# A nanobody against a Bradyrhizobium GGDEF domain-containing protein

The surface this nanobody covered on the GGDEF domain-containing protein was an alanine-rich, largely nonpolar helix face and the loops beside it.

Target sequence: MAQTQAQIEELQASADTDFLLGIPNRRGFERELHRAIAYIKRYRASGALVVLDVDRLKPINDAFGHAAGDQVLKAIVAALLAQVRASDVVGRLGGDEFALLLWNLSETDARVKAAALEEAIDRLTFVFDGRTITAGASAGVSVLDTHSEAGRALEAADSAMYVRKALRRHEANS

Starting nanobody: DVQLQASGGGSVQAGGSLRLSCVASQNIEDFVAMGWYRQVPGSQRERVALIGTGYIDYAGSVEGRFTISRDNAKNSIYLQMNNLKPEDSAVYYCRAFYRGDYWGQGTQVTVSS

Predicted structure:
Amino acid sequence: MAQTQAQIEELQASADTDFLLGIPNRRGFERELHRAIAYIKRYRASGALVVLDVDRLKPINDAFGHAAGDQVLKAIVAALLAQVRASDVVGRLGGDEFALLLWNLSETDARVKAAALEEAIDRLTFVFDGRTITAGASAGVSVLDTHSEAGRALEAADSAMYVRKALRRHEANS
Amino acid sequence: DVQLQASGGGSVQAGGSLRLSCVASQNIEDFVAMGWYRQVPGSQRERVALIGTGYIDYAGSVEGRFTISRDNAKNSIYLQMNNLKPEDSAVYYCRAFYRGDYWGQGTQVTVSS
Repeated sequence: MAQTQAQIEELQASADTDFLLGIPNRRGFERELHRAIAYIKRYRASGALVVLDVDRLKPINDAFGHAAGDQVLKAIVAALLAQVRASDVVGRLGGDEFALLLWNLSETDARVKAAALEEAIDRLTFVFDGRTITAGASAGVSVLDTHSEAGRALEAADSAMYVRKALRRHEANS
Repeated sequence: DVQLQASGGGSVQAGGSLRLSCVASQNIEDFVAMGWYRQVPGSQRERVALIGTGYIDYAGSVEGRFTISRDNAKNSIYLQMNNLKPEDSAVYYCRAFYRGDYWGQGTQVTVSS
């Protein structure tokens, strides 16, 4: 009985954490988002959700192998962590998608922060096999308030990220 | 899983220096990131410095005065704190990201005017 409870707790922690990056995976991040929305509704706090898509990870894996891609992902997470407070949450939603839960931000501040996140990732450079490679990211924002629901907030941030990604692609081609 | 032991805090006069150390219970070479955070009573823990593979970042208030470094052979990171100011007084915590989010016990830094 005690061993089974400890095994359940260990399995739950593992199921909510990205193995490579040690940050919440989608399940763990969504749990934190639900907790945050409940807190915002109870205490009328403010927050923001950012969804971020990383450019060109597959080409790096294809050209230089998965160890190179893993190094890029670790550097991206370090850069994201440098941009947030200890109380904020950084999670990985999937292969090259990340989410951030940010506390105590106005809508204007959240948009400024999203731009800063893109810039921090854009500045990352790597050298693989003597070749210099840059990273890139596109971010979308959804402000969290007492009317927020987790699914709708994620959809809104994802939609905003997609628009931003299209704009960045257009700018790169100009 | 990962245990972090921070040390090197103490009391100094303004303008002085201290060097904080954080020793991990295992090899840190594969860690995603490690760093230093600080907290005054009644406030959130705030980032001071972060180090990862190919990445170092400092809070604006300490840039130019503090230097983070890593020694993989000793499984350690360090924070060299120079030109200390009274507003640097806080409990300093070591943090590591490696298959989880881990915090060390704090070490007190007190800077008197």

All structures and outcomes here were computed, so they are plausible predictions that no measurement has confirmed. Numbering runs sequentially along each chain, without an antibody scheme.

Initially, the binder's CDR1 and CDR2 lay along the target helix, its CDR3 reached target Phe19 and Leu81, and its framework met target Ala82, Ala86 and Ser87. Every replacement below was in the binder.

## Trial 1: Leu50 to Met

This CDR2 replacement was predicted to be affinity-neutral. Leucine touched target Ala78, Leu81 and Ala82, while methionine kept the last two. Either nonpolar side chain apparently served, and Leu50 stayed.

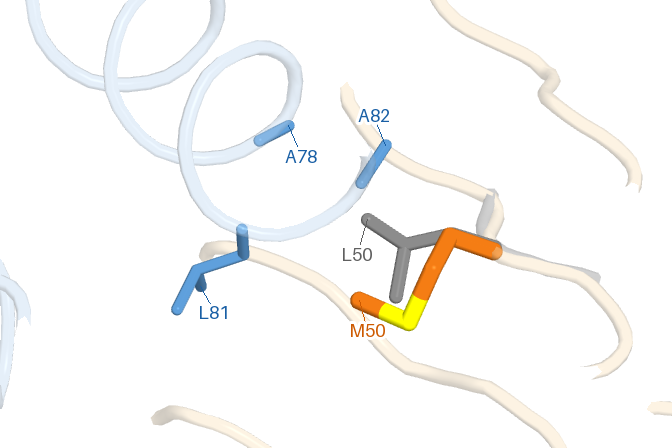
Leu50 to Met, with the old side chain gray, the new one orange, and target Ala78, Leu81 and Ala82 blue. Only one of the repeated predictions is pictured each time, with dashes for its possible hydrogen bonds; the text goes by what most predictions agree on, which may be fewer bonds.

## Trial 2: Val32 to Trp, Tyr55 to Thr

After these replacements, the binder showed a large loss in predicted affinity relative to the best design so far. Val32 had nestled against target Leu21, Lys74 and Val77, and Tyr55 against the helix. The variant could not be placed reliably, so crowding by tryptophan was only a possibility.

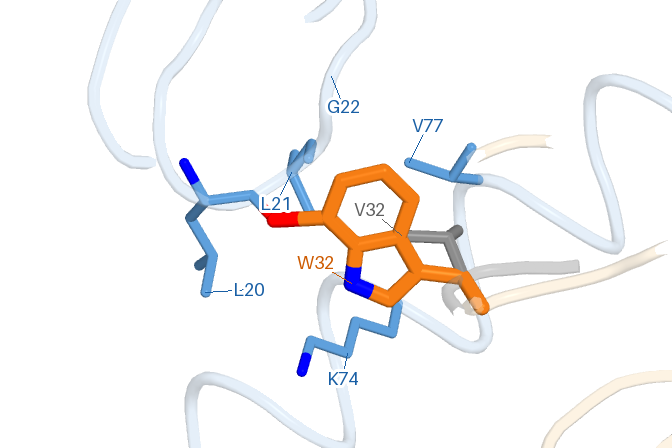
Val32 to Trp beside target Leu21, Lys74 and Val77.

## Trial 3: Val32 to Ile, Thr53 to Asn

Modeling suggested that the binder lost affinity with this pair. It enlarged the side chain facing target Val77 and put an amide where threonine had touched target Gln71. No dependable structure emerged to show which mattered.

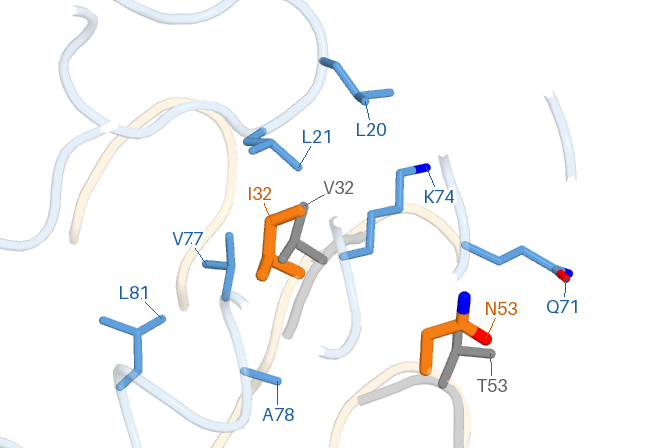
Val32 to Ile and Thr53 to Asn near target Leu21, Gln71 and Val77.

## Trial 4: Val32 to Ile, Tyr55 to Phe, Phe97 to Asn

The interface after these replacements was plausibly less stable in the model. Phe97 had rested on target Leu81, a poor partner for polar asparagine, but the new arrangement was uncertain and no single replacement could be blamed.

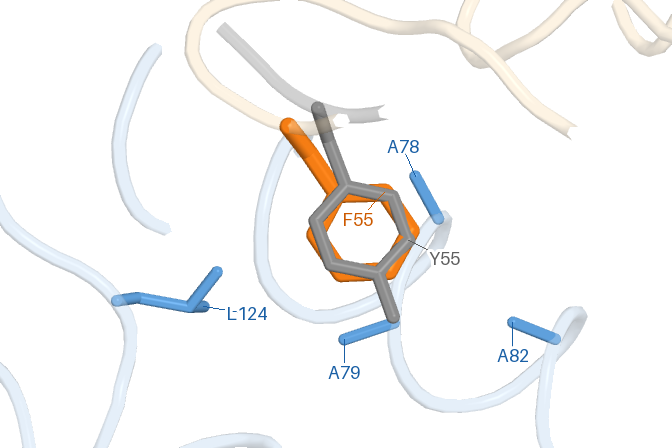
Tyr55 to Phe beside target Ala78, Ala79, Ala82 and Leu124.

## Trial 5: Arg99 to Trp

With this replacement, the binder was expected to bind far less avidly. Arginine in CDR3 had lain against target Phe19. A rigid indole may have fitted badly there, though the variant's position was unresolved.

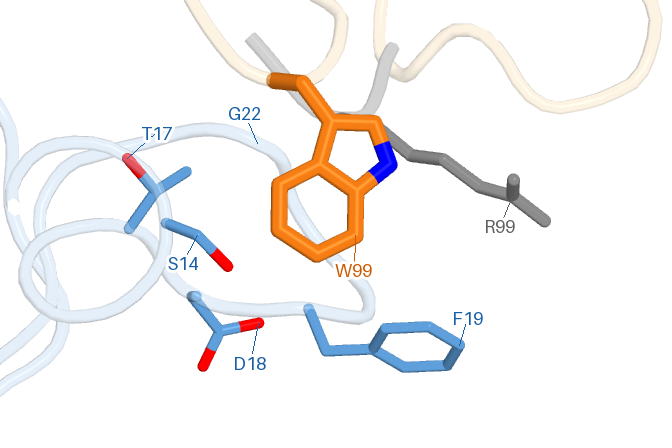
Arg99 to Trp near target Thr17, Asp18 and Phe19.

## Trial 6: Tyr55 to Thr

Relative to the best design so far, this replacement seemed to favor complex formation in the model, and it was kept. Tyrosine had spanned target Ala78, Ala79, Ala82 and Leu124. Threonine touched only Ala78, while binder Thr53 shifted from target Gln71 to Ala75. Perhaps the smaller residue let CDR2 settle better. The result also pointed to Trp32 as the likely problem in trial 2.

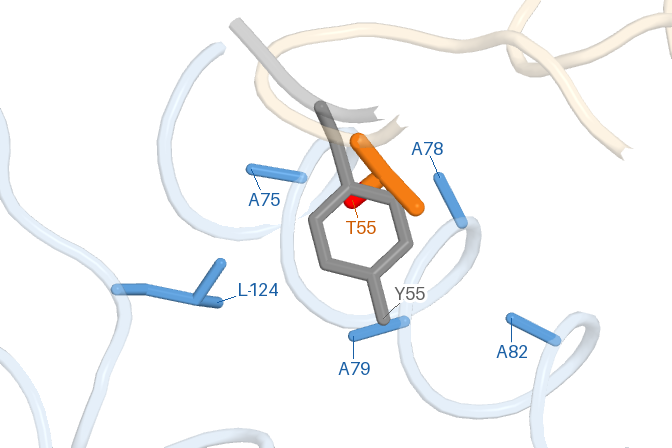
Tyr55 to Thr beside target Ala75, Ala78 and Leu124.

## Trial 7: Ala33 to Pro, Thr53 to Val

The prediction for this pair was strongly affinity-reducing. Ala33 had grazed target Ala78 and Leu81, and Thr53 had met target Ala75. Proline removes a backbone hydrogen-bond donor and may have distorted CDR1, but there was no trustworthy geometry to check.

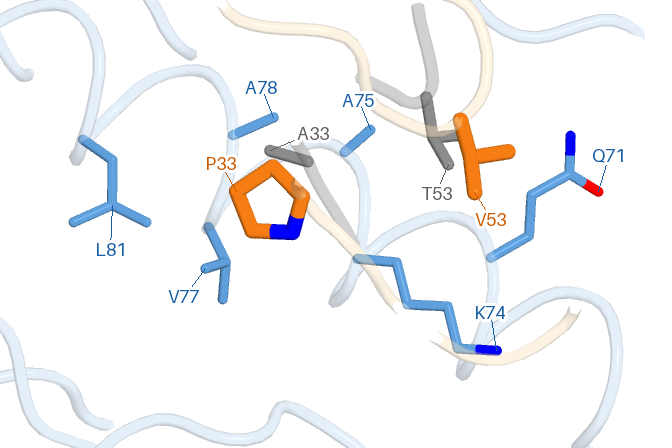
Ala33 to Pro and Thr53 to Val near target Ala75, Ala78 and Leu81.

## Trial 8: Gly52 to Asn

After this replacement, computed affinity fell below that of the best design so far. Asparagine pressed on target Ala78, which glycine had only brushed, but binder Thr53 and Thr55 lost their contacts with target Ala75 and Ala78. The added side chain probably propped CDR2 away from the helix.

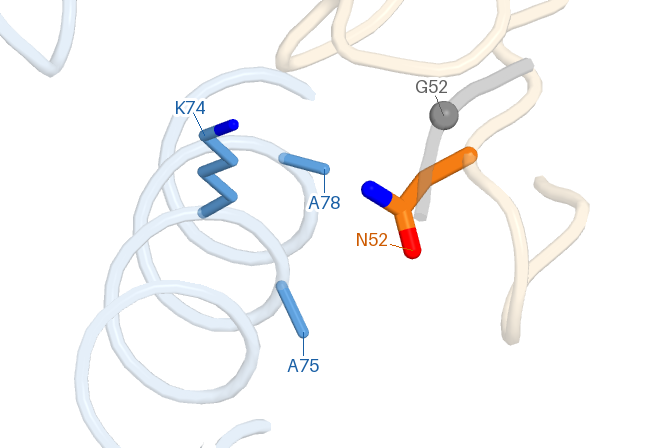
Gly52 to Asn beside target Lys74, Ala75 and Ala78.

## Trial 9: Asp57 to Asn

Modeling suggested a large gain in affinity, and Asn57 was carried forward. Both side chains sat against target Ala82, so contacts alone did not explain it. A likely reason is that a neutral amide costs less to withdraw from water than a charged carboxylate.

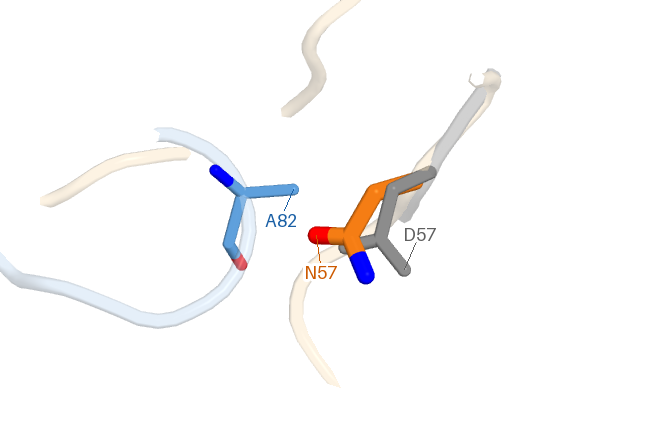
Asp57 to Asn beside target Ala82.

## Trial 10: Thr53 to Leu, Gly54 to Met, Phe97 to Val

The modeled interface was plausibly more stable, and all three were adopted. Leu53 met target Gln71 instead of Ala75. Met54 reached target Ala75 and Phe126, whereas glycine had skimmed Leu124. Val97 kept target Leu81 and added Gly22.

The new packing apparently outweighed two losses: binder Arg47's hydrogen bond to the target Val84 backbone, and binder Thr55's contact with target Ala78. The credit could not be divided.

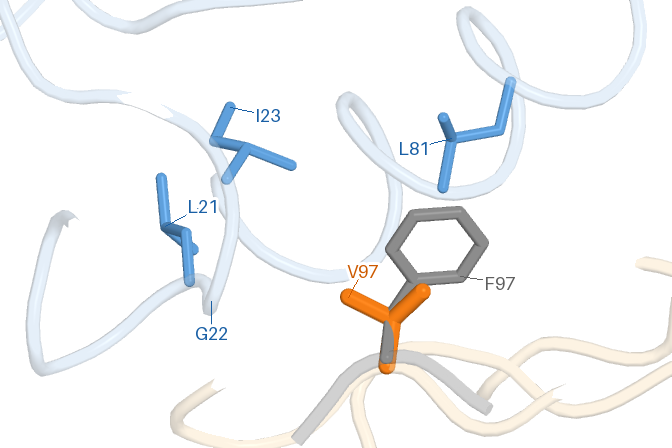
Phe97 to Val beside target Gly22 and Leu81.

## Trial 11: Asp101 to Leu

With this replacement, the binder was expected to bind much as before. Either residue hardly reached target Gly22, suggesting a peripheral position. Although binder Leu50 picked up target Ala78, Asp101 stayed.

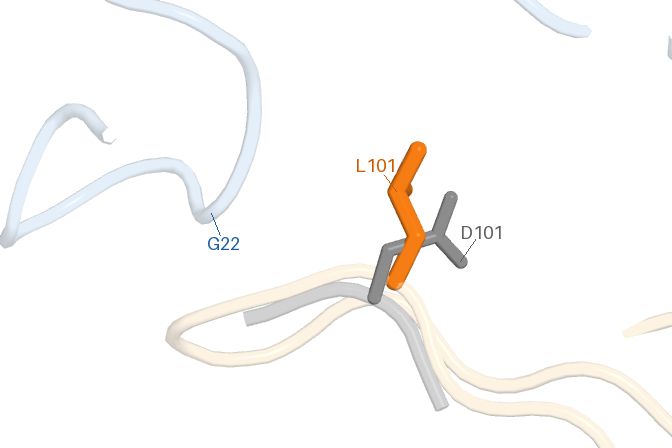
Asp101 to Leu near target Gly22.

## Trial 12: Met54 to Gly, Asn57 to Ser

Relative to the best design so far, this pair was predicted to favor complex formation, and both were kept. Gly54 gave up target Ala75 and Phe126, and Ser57 only grazed target Ala82. However, binder Ala33 and Leu50 gained target Ala78, and binder Leu53 gained target Ala75. Trimming side chains may have let their neighbors sit closer.

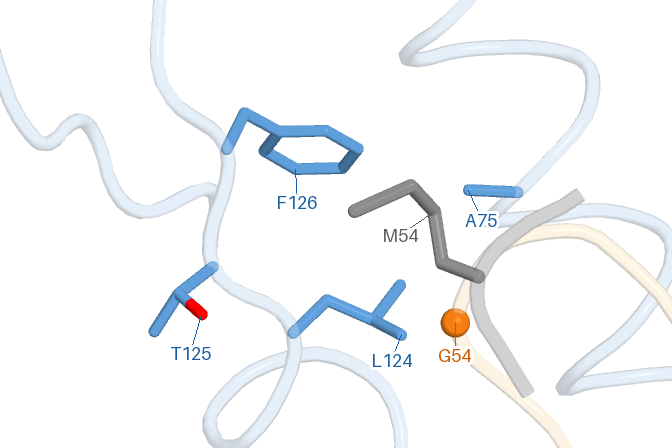
Met54 to Gly near target Ala75, Leu124 and Phe126.

## Trial 13: Asp30 to Asn, Gly52 to Arg, Gly54 to Lys

This set was computed to be strongly affinity-reducing. Asp30's backbone had hydrogen-bonded to target Lys74, and the glycines had lightly touched target Ala78 and Leu124. Long, charged side chains probably suited that nonpolar patch poorly, though no reliable complex supported this reading.

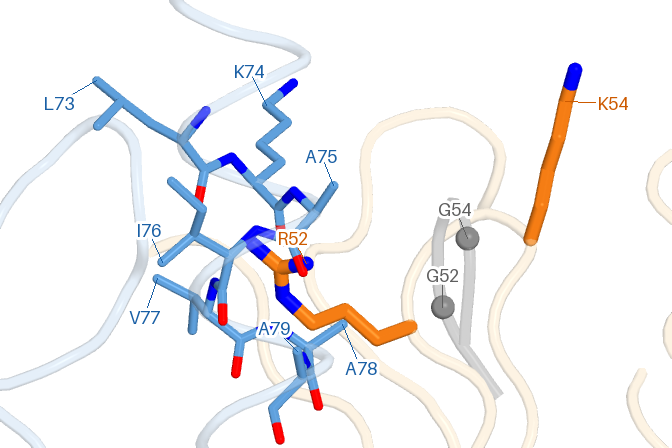
Gly52 to Arg and Gly54 to Lys, laid onto the earlier design's pose, near target Lys74, Ala75 and Ala78.

## Trial 14: Val32 to Phe, Leu53 to Phe, Thr55 to Met

After these replacements, predicted affinity dropped sharply. All three positions already touched the target helix, at residues including Val77, Ala75 and Ala78, respectively. Enlarging them together may have overfilled the interface, but the new contacts could not be established.

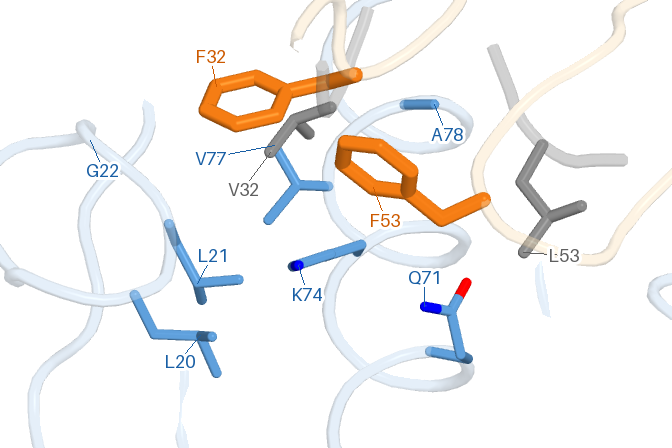
Val32 to Phe and Leu53 to Phe near target Leu21, Gln71 and Val77.

## Trial 15: Arg99 to Tyr

Modeling suggested that the binder lost affinity. Tyrosine kept target Phe19 and added Leu20, so the contacts offered no explanation. Taken with trial 5, this hinted that arginine's flexibility or charge mattered.

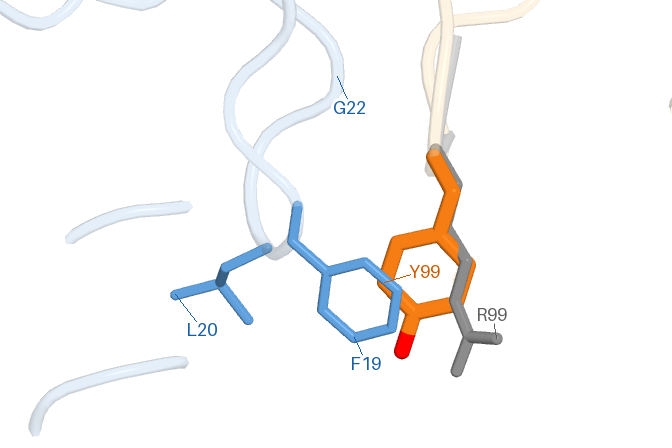
Arg99 to Tyr beside target Phe19, Leu20 and Gly22.

## What the predictions favored

The best design overall came from trial 12 and was predicted to bind far better than the start. It carried Thr53 to Leu, Tyr55 to Thr, Asp57 to Ser and Phe97 to Val.

Final nanobody: DVQLQASGGGSVQAGGSLRLSCVASQNIEDFVAMGWYRQVPGSQRERVALIGLGTISYAGSVEGRFTISRDNAKNSIYLQMNNLKPEDSAVYYCRAVYRGDYWGQGTQVTVSS

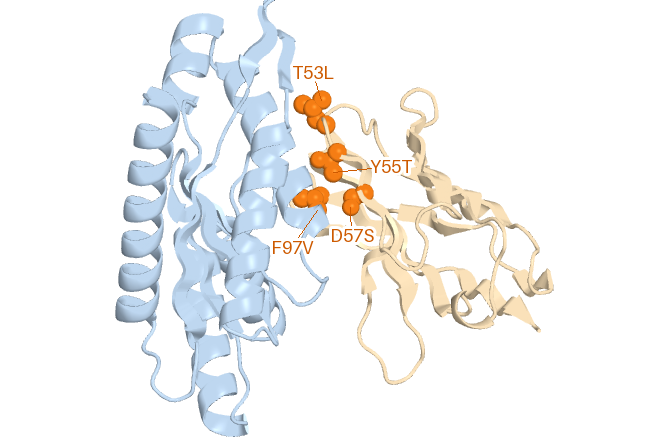
The final complex, with the target pale blue, the binder pale orange and side chains that differ from the start as orange spheres.

The predictions favored modest aliphatic side chains against the target helix, supplied by binder Val32, Ala33, Leu50, Leu53 and Val97. Around them, binder Arg47 hydrogen-bonded to the backbone of target Ala82 and Val84, while the backbones of binder Asp30 and Tyr98 bonded to target Lys74 and Gly22. Binder Tyr37 and Arg99 covered target Ala86 and Phe19.

The clearest preferences in the binder were glycine at 52, threonine over tyrosine at 55, an uncharged residue at 57, and arginine over aromatics at 99. Combined replacements argued, less firmly, against extra bulk at 32, proline at 33, and long, charged side chains at 52 and 54.